Tuning a nanobody against diacetyl reductase

A phenylalanine on a helix, flanked by a glutamate and one turn from a glutamine, is the landmark of this site, and all three CDR loops of the starting nanobody reach it. The target is the (S)-acetoin-forming diacetyl reductase from Bacilli, possibly just one domain of it. All structures and outcomes here are computer predictions, and none comes from an experiment.

Target sequence: MTSEDDWHNVIETVLAKWNKIDVLVNNAGMTYNKPLESLTLDDYMKIVNINQVSVFLGIKSVAKVMKEQQSGAIINISSIDGLVGGAIGYTDTKFAVRGMTKAAAHELSPYNIRVNSVHPGVINTPMIQQKDVKEAVDEFAKQIPMRRIAEVEEVSNMVCFLASDEASYSTGSEFVIDGGITAI

Starting nanobody: QVQLQESGGGLVQAGGSLRLSCAVSGSTHSILSLGWYRQAPGKQREFVASIIRQGRTNYRDSVKGRFTISRDNAKNTVYLQMNSLKPEDTAVYYCNALTPLDAARQSFASYWGQGTQVTVSS

The two are predicted to dock like this:
Amino acid sequence: MTSEDDWHNVIETVLAKWNKIDVLVNNAGMTYNKPLESLTLDDYMKIVNINQVSVFLGIKSVAKVMKEQQSGAIINISSIDGLVGGAIGYTDTKFAVRGMTKAAAHELSPYNIRVNSVHPGVINTPMIQQKDVKEAVDEFAKQIPMRRIAEVEEVSNMVCFLASDEASYSTGSEFVIDGGITAI
Amino acid sequence: QVQLQESGGGLVQAGGSLRLSCAVSGSTHSILSLGWYRQAPGKQREFVASIIRQGRTNYRDSVKGRFTISRDNAKNTVYLQMNSLKPEDTAVYYCNALTPLDAARQSFASYWGQGTQVTVSS
Repeated sequence: MTSEDDWHNVIETVLAKWNKIDVLVNNAGMTYNKPLESLTLDDYMKIVNINQVSVFLGIKSVAKVMKEQQSGAIINISSIDGLVGGAIGYTDTKFAVRGMTKAAAHELSPYNIRVNSVHPGVINTPMIQQKDVKEAVDEFAKQIPMRRIAEVEEVSNMVCFLASDEASYSTGSEFVIDGGITAI
Repeated sequence: QVQLQESGGGLVQAGGSLRLSCAVSGSTHSILSLGWYRQAPGKQREFVASIIRQGRTNYRDSVKGRFTISRDNAKNTVYLQMNSLKPEDTAVYYCNALTPLDAARQSFASYWGQGTQVTVSS
């Protein structure tokens, strides 16, 4: 969500129903598959708004409530392209999300609020099951150190762990779920 | 959004060599993997070799030690050096690019060239 009014409405709805906000997961992202020469300023600003501004607004919107609670967990979904190079627009916004995670952790830790980023590689979803795409993804997977792509549950399990008290001493940190591909 | 154009195919005698080239244009910086596949008459298309953005390579067992995939990022070109060619290597060779379509990497496109014929005579 890229609207402050929309965030206000979501926060009010959650508080009306549950009287608290324990966890925020920021999982927005987009890119245009264009070379630099074709990427317009308007294209770039749309990527920035969706990938980066939305995360800022999400953190801002829950911060007051979580400070009052003296508790909270914020998980920002970045990408392995927030650690290594990729396309302009996408990469820089995913790096910005990583930086925002550290800044938010630094400011919000005194209030017992944890802020971490998750950096997935390739995830096995129904959208990659089309025959032509699946063949190429399967061959790519053999070049991942773990020799496979991740299952959706492997990403959601990490998010659940980071949201839980079992991750009580983890904040400002990057959690990579890529089967080792960025280690090579 | 990604265009691939193969070249370098032809007729060669068994034991000979060829070097295939694949010129890559369009949105090249988001490509996760570039590769070569081949299709012989009456057979399904099969994987030959690939190279990922990190530089790691993989090969079909039957071509290991004979074929080498490489890339030149300055020229946006991927190569397949084929040595010690055998008649069973005869096929149309296709270049392939795998690229994400969305930021969550849950949707992908596979782009293909038109193919280049390699014929190995005995």

Numbering runs sequentially along each chain rather than following an antibody scheme. Every swap is in the nanobody, and each variant is built on and compared with the best design so far.

1. Thr57 to Ser in CDR2 comes with Ser107 to Ile in CDR3. Thr57 hydrogen-bonds through its backbone to target Gln143, and Ser107 rests against target Met127. Predicted binding is greatly improved, making this the best design so far. Both new residues keep the same partners, while small shifts elsewhere bring binder Ala104 against target Gly29 and Tyr90. Isoleucine plausibly suits the greasy methionine better than serine does, though the pairing prevents assigning credit.

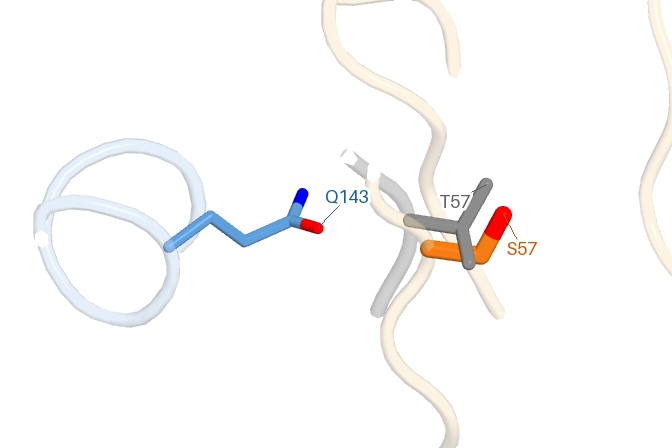
Thr57 to Ser beside target Gln143, with the old side chain gray, the new one orange and target residues blue. Dashes in these pictures mark polar contacts in a single prediction; the text goes by what most predictions agree on, which may be fewer bonds.

2. Ile52 to Thr in CDR2 is paired with Phe108 to Pro in CDR3. Ile52 lies against target Phe140 and Gln143, and Phe108 against target Val122 and Ile128. The variant underperforms badly in silico and is dropped. It has no reliable modelled pose, so its contacts are unknown. Both swaps shrink a hydrophobic side chain at the interface, and proline also restricts the backbone, so either could be responsible.

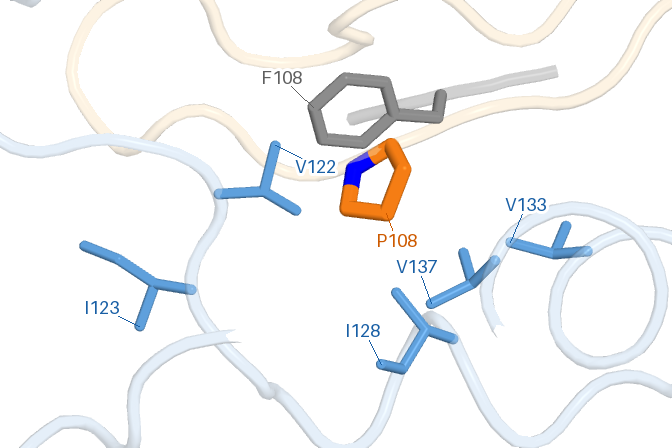
Phe108 to Pro, with target Val122, Ile123, Ile128, Val133 and Val137.

3. Two CDR1 neighbors change, His29 to Phe and Ser30 to Leu. His29 touches target Ala87, and Ser30 hydrogen-bonds to target Asn33. The pair is predicted to be beneficial and is carried forward. Phe29 spreads across target Lys34, Pro35 and Ala87 and makes a backbone-to-backbone hydrogen bond with Asn33. Leu30 bonds to Asn33 through its backbone and touches target Gly86. More nonpolar side chains probably help seat CDR1 on these target loops.

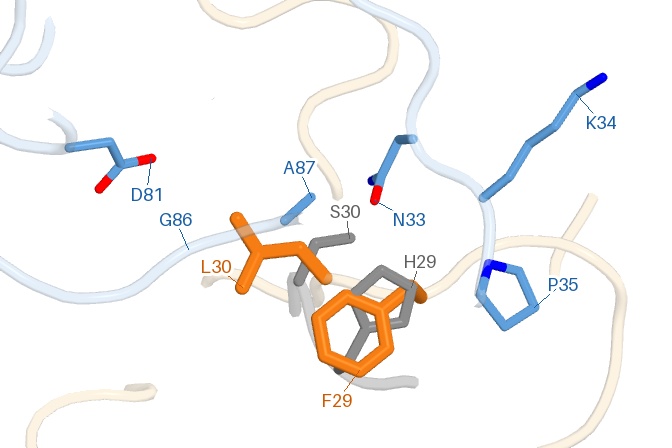
His29 to Phe and Ser30 to Leu, with target Asn33, Lys34, Pro35, Gly86 and Ala87.

4. Ser57 to Arg in CDR2 accompanies Leu98 to Ser in CDR3. Ser57 has the backbone bond to target Gln143, while Leu98 nestles among target Ala136, Val137 and Phe140. This is a far poorer predicted binder, so neither swap stays. The variant cannot be placed on the target with confidence. Serine may leave the hydrophobic helix face uncovered, although the bulky, charged arginine could also interfere.

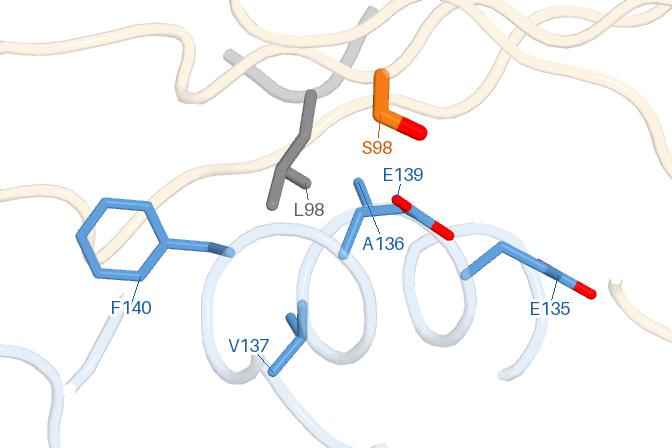
Leu98 to Ser, with target Ala136, Val137 and Phe140.

5. Phe29 to His in CDR1 is combined with Pro100 to Asn in CDR3. Phe29 covers target Lys34, Pro35 and Ala87, and both old residues bond to target Asn33 through their backbones. The combination is predicted to be very harmful and is discarded. His29 covers the same residues and bonds to the Lys34 backbone, but Asn100 only grazes target Asp81. The backbone bonds from binder positions 29, 30 and 100 to Asn33 all disappear, perhaps because proline's rigidity helps hold the loops in register.

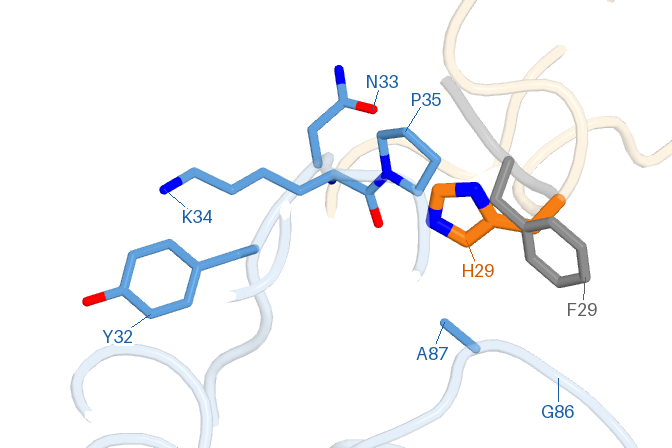
Phe29 to His, with target Asn33, Lys34, Pro35 and Ala87.

6. Ile52 to Pro in CDR2 goes with Leu98 to Asn in CDR3. Both old residues touch target Phe140, with Ile52 also reaching Gln143 and Leu98 reaching Ala136 and Val137. Predicted binding is sharply reduced, and the best design so far stands. No trustworthy pose emerges. Asparagine is near leucine in size but polar, so this fits a need for hydrophobicity at 98, though proline could equally be distorting CDR2.

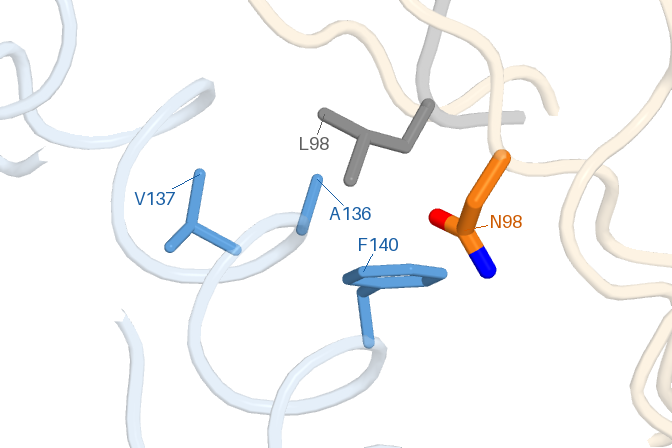
Leu98 to Asn, with target Ala136, Val137 and Phe140.

7. Arg56 to Pro in CDR2 is tried with Asn96 to Asp in CDR3. Arg56 leans on target Ile184, and Asn96 just brushes target Ala136. The swaps are predicted to be strongly deleterious and are left behind. The binding pose is too uncertain to interpret. Proline may bend CDR2, and the pair makes the binder more negative near a helix bearing target Glu135 and Glu139, but both explanations are guesses.

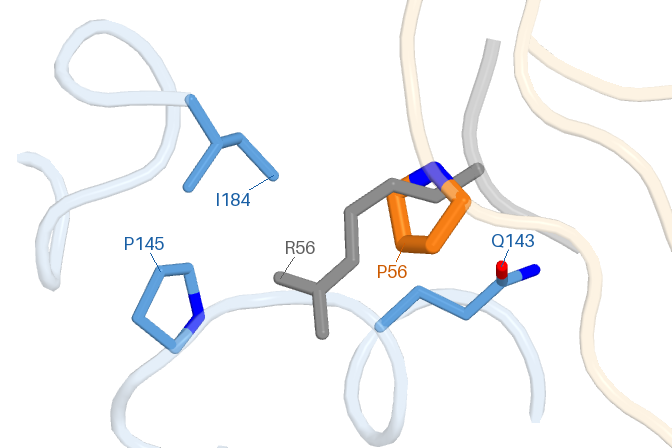
Arg56 to Pro, with the variant overlaid on the earlier design's pose, near target Gln143, Pro145 and Ile184.

8. Gln54 to Phe in CDR2 arrives with Thr99 to Val in CDR3. Gln54 sits against target Ile181, and Thr99 has no consistent partner. The variant outperforms the best design so far in silico and takes its place. Phe54 stays on Ile181, where a nonpolar ring is a natural match, and Val99 skims target Asn33. Binder Arg105 gains a hydrogen bond to the target Gly29 backbone and contact with Met30. The benefit could come from the ring, from a subtly reshaped CDR3, or from both.

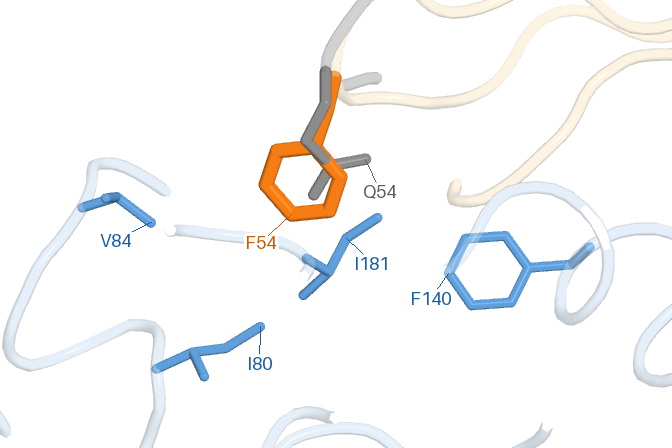
Gln54 to Phe, with target Ile80, Val84, Phe140 and Ile181.

9. Arg53 to Ser and Ser57 to Thr both fall in CDR2. Arg53 forms a salt bridge with target Asp81 and a hydrogen bond to the target Gly85 backbone, while Ser57's backbone bonds to target Gln143. The result is a poorer predicted binder and is not kept. Thr57 preserves its bond, but Ser53 makes no lasting contact. Losing arginine's reach and charge is the likelier cause.

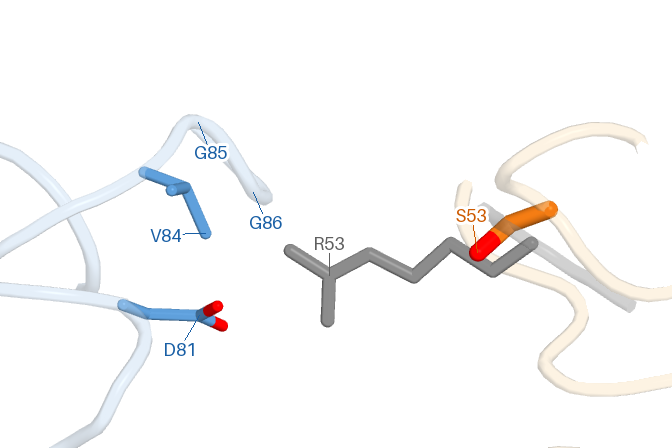
Arg53 to Ser, with target Asp81, Val84, Gly85 and Gly86.

10. Within CDR3, the swaps are Val99 to Leu and Phe108 to Leu. Val99 lightly touches target Asn33, and Phe108 spans target Val122 and Ile128. Predicted binding is much reduced, so both are rejected. Leu99 remains marginal, while Leu108 keeps Ile128 but loses Val122, and binder Asp102 and Arg105 lose contacts around target Gly29 and Met30. Along with the earlier proline, this suggests that 108 needs a large side chain, though Leu99 could also be disturbing the loop.

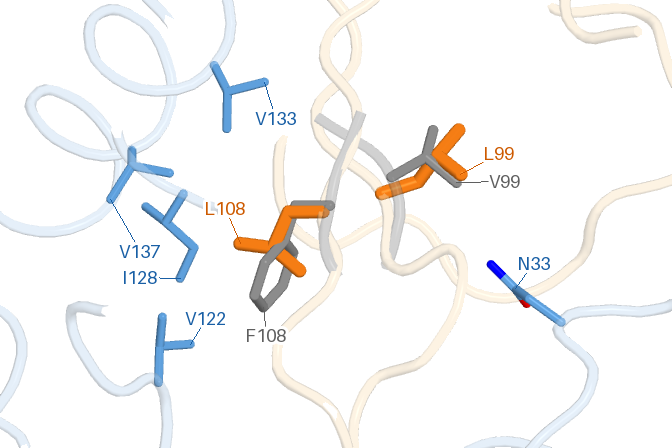
Phe108 to Leu and Val99 to Leu, with target Asn33, Val122, Ile128, Val133 and Val137.

11. Leu30 to Ser in CDR1 joins Asp102 to Asn in CDR3. Leu30's backbone bonds to target Asn33, while Asp102 contacts target Met30 and bonds to the target Thr31 backbone. In silico the variant underperforms by a wide margin and is set aside. Both bonds vanish, leaving Ser30 faintly touching target Asn33 and Ala87, and Asn102 grazing target Gly29 and Met30. A neutral amide is generally a weaker hydrogen-bond acceptor than a carboxylate, which may explain part of the loss.

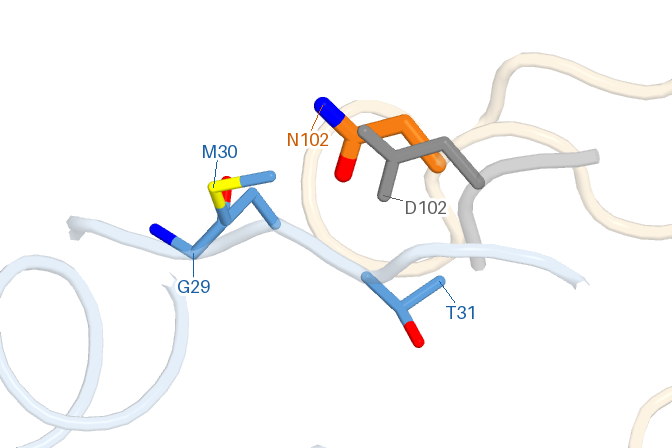
Asp102 to Asn, with target Gly29, Met30 and Thr31.

12. Thr28 to Tyr in CDR1 is coupled with Ile52 to Phe in CDR2. Thr28 sits at the fringe of target Asn33 and Pro35, and Ile52 contacts target Phe140 and Gln143. The pair is predicted to be harmful and is not adopted. Tyr28 stays peripheral. Phe52 extends to target Glu139, but binder Ser57 and Asn58 lose their hold on Gln143, so the ring may be nudging CDR2 off the helix.

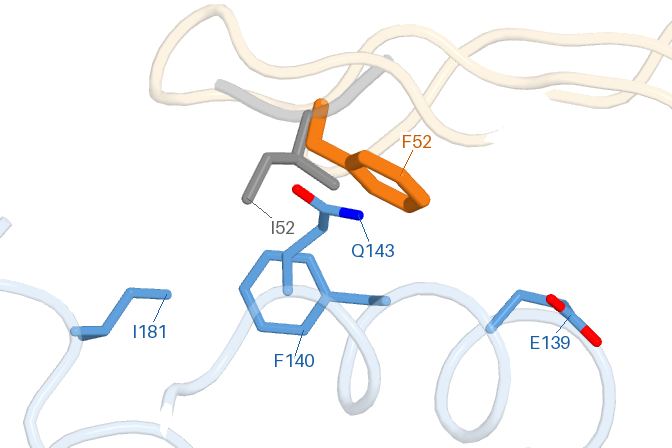
Ile52 to Phe, with target Glu139, Phe140, Gln143 and Ile181.

13. Phe54 to Leu in CDR2 comes with Asn96 to Ser in CDR3. Phe54 rests on target Ile181, and Asn96 is just within reach of target Ala136. Predicted binding is reduced, and the best design so far remains. Leu54 still meets Ile181, Ser96 has no stable partner, and binder Arg105 loses its bond to target Gly29. A ring may cover Ile181 better than leucine or glutamine, but the contacts do not settle the cause.

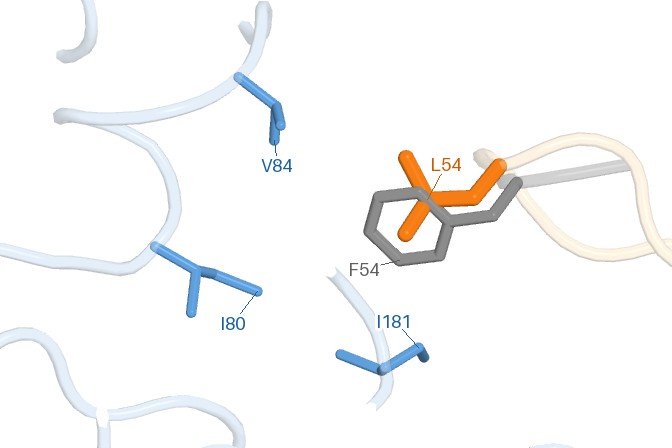
Phe54 to Leu, with target Ile80, Val84 and Ile181.

14. Asn58 to Lys in CDR2 is paired with Gln106 to Tyr in CDR3. Asn58 touches target Gln143. Gln106 lies along target Val122, Ile123 and Thr125 and hydrogen-bonds to the backbones of Gly121 and Ile123. These swaps are predicted to be highly deleterious and are not retained. Tyr106 keeps the surface contact but loses the bonds, which probably depend on glutamine's amide. Lys58 adds contact with target Lys142, where like charges may repel.

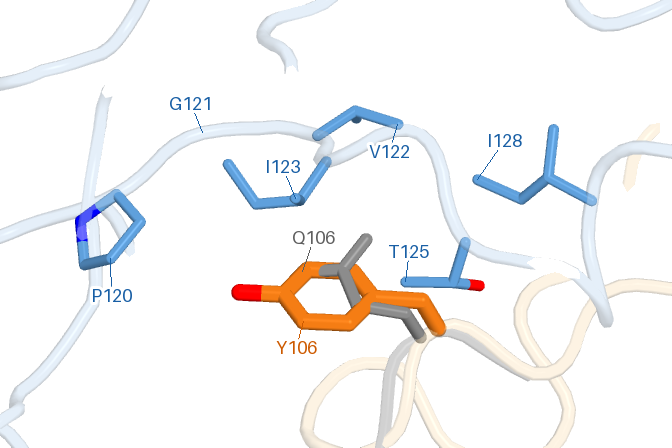
Gln106 to Tyr, with target Gly121, Val122, Ile123 and Thr125.

15. Leu32 to Trp in CDR1 accompanies Ala109 to Ile in CDR3. Leu32 presses against target Phe140, and Ala109 brushes target Val133. The variant is a much poorer predicted binder and is dropped. Trp32 keeps Phe140 and reaches target Val122, while Ile109 remains marginal. Binder Phe29 loses target Lys34, and binder Arg105 loses target Met30, which suggests that the extra bulk displaces neighboring loops.

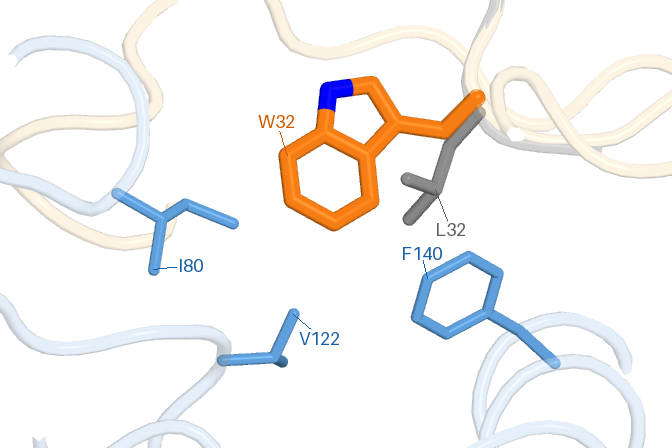
Leu32 to Trp, with target Ile80, Val122 and Phe140.

The overall best is variant 8, which far outperforms the start in silico and has a confidently modelled interface. It carries Phe29, Leu30, Phe54, Ser57, Val99 and Ile107.

Final nanobody: QVQLQESGGGLVQAGGSLRLSCAVSGSTFLILSLGWYRQAPGKQREFVASIIRFGRSNYRDSVKGRFTISRDNAKNTVYLQMNSLKPEDTAVYYCNALVPLDAARQIFASYWGQGTQVTVSS

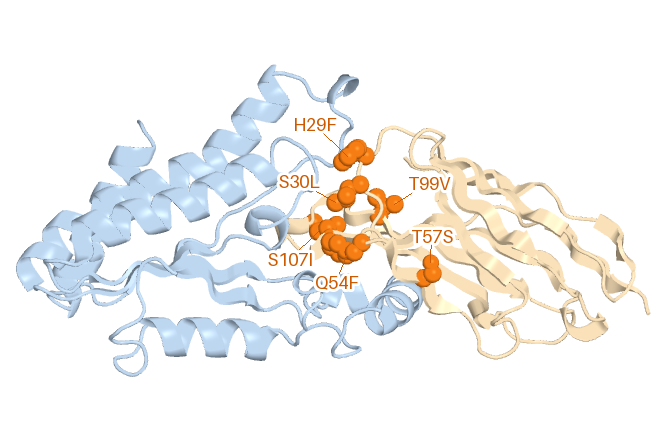
The whole final complex, with the target pale blue, the binder pale orange and side chains that differ from the start as orange spheres.

Since every swap comes paired, the preferences at single positions are inferences. The predictions favor medium-sized aliphatic side chains, binder Leu32, Ile52 and Leu98, on the target helix around Phe140. They favor aromatic rings at binder 108 against target Val122 and Ile128, at 29 over target Pro35 and Ala87, and at 54 on target Ile181, plus isoleucine at 107 against target Met127.

Among the polar contacts, they favor keeping binder Arg53 for target Asp81, and binder Asp102 and Gln106 for the target backbone at Thr31, Gly121 and Ile123. Backbone bonds from binder Leu30 and Pro100 to target Asn33, and from Ser57 to target Gln143, also look worth preserving. They argue against polar residues at binder 98, smaller ones at 108, aromatic bulk at 32 or 52, and new prolines in the contacting loops. Reaching an extra target residue is not predicted to pay off when established contacts are lost along the way.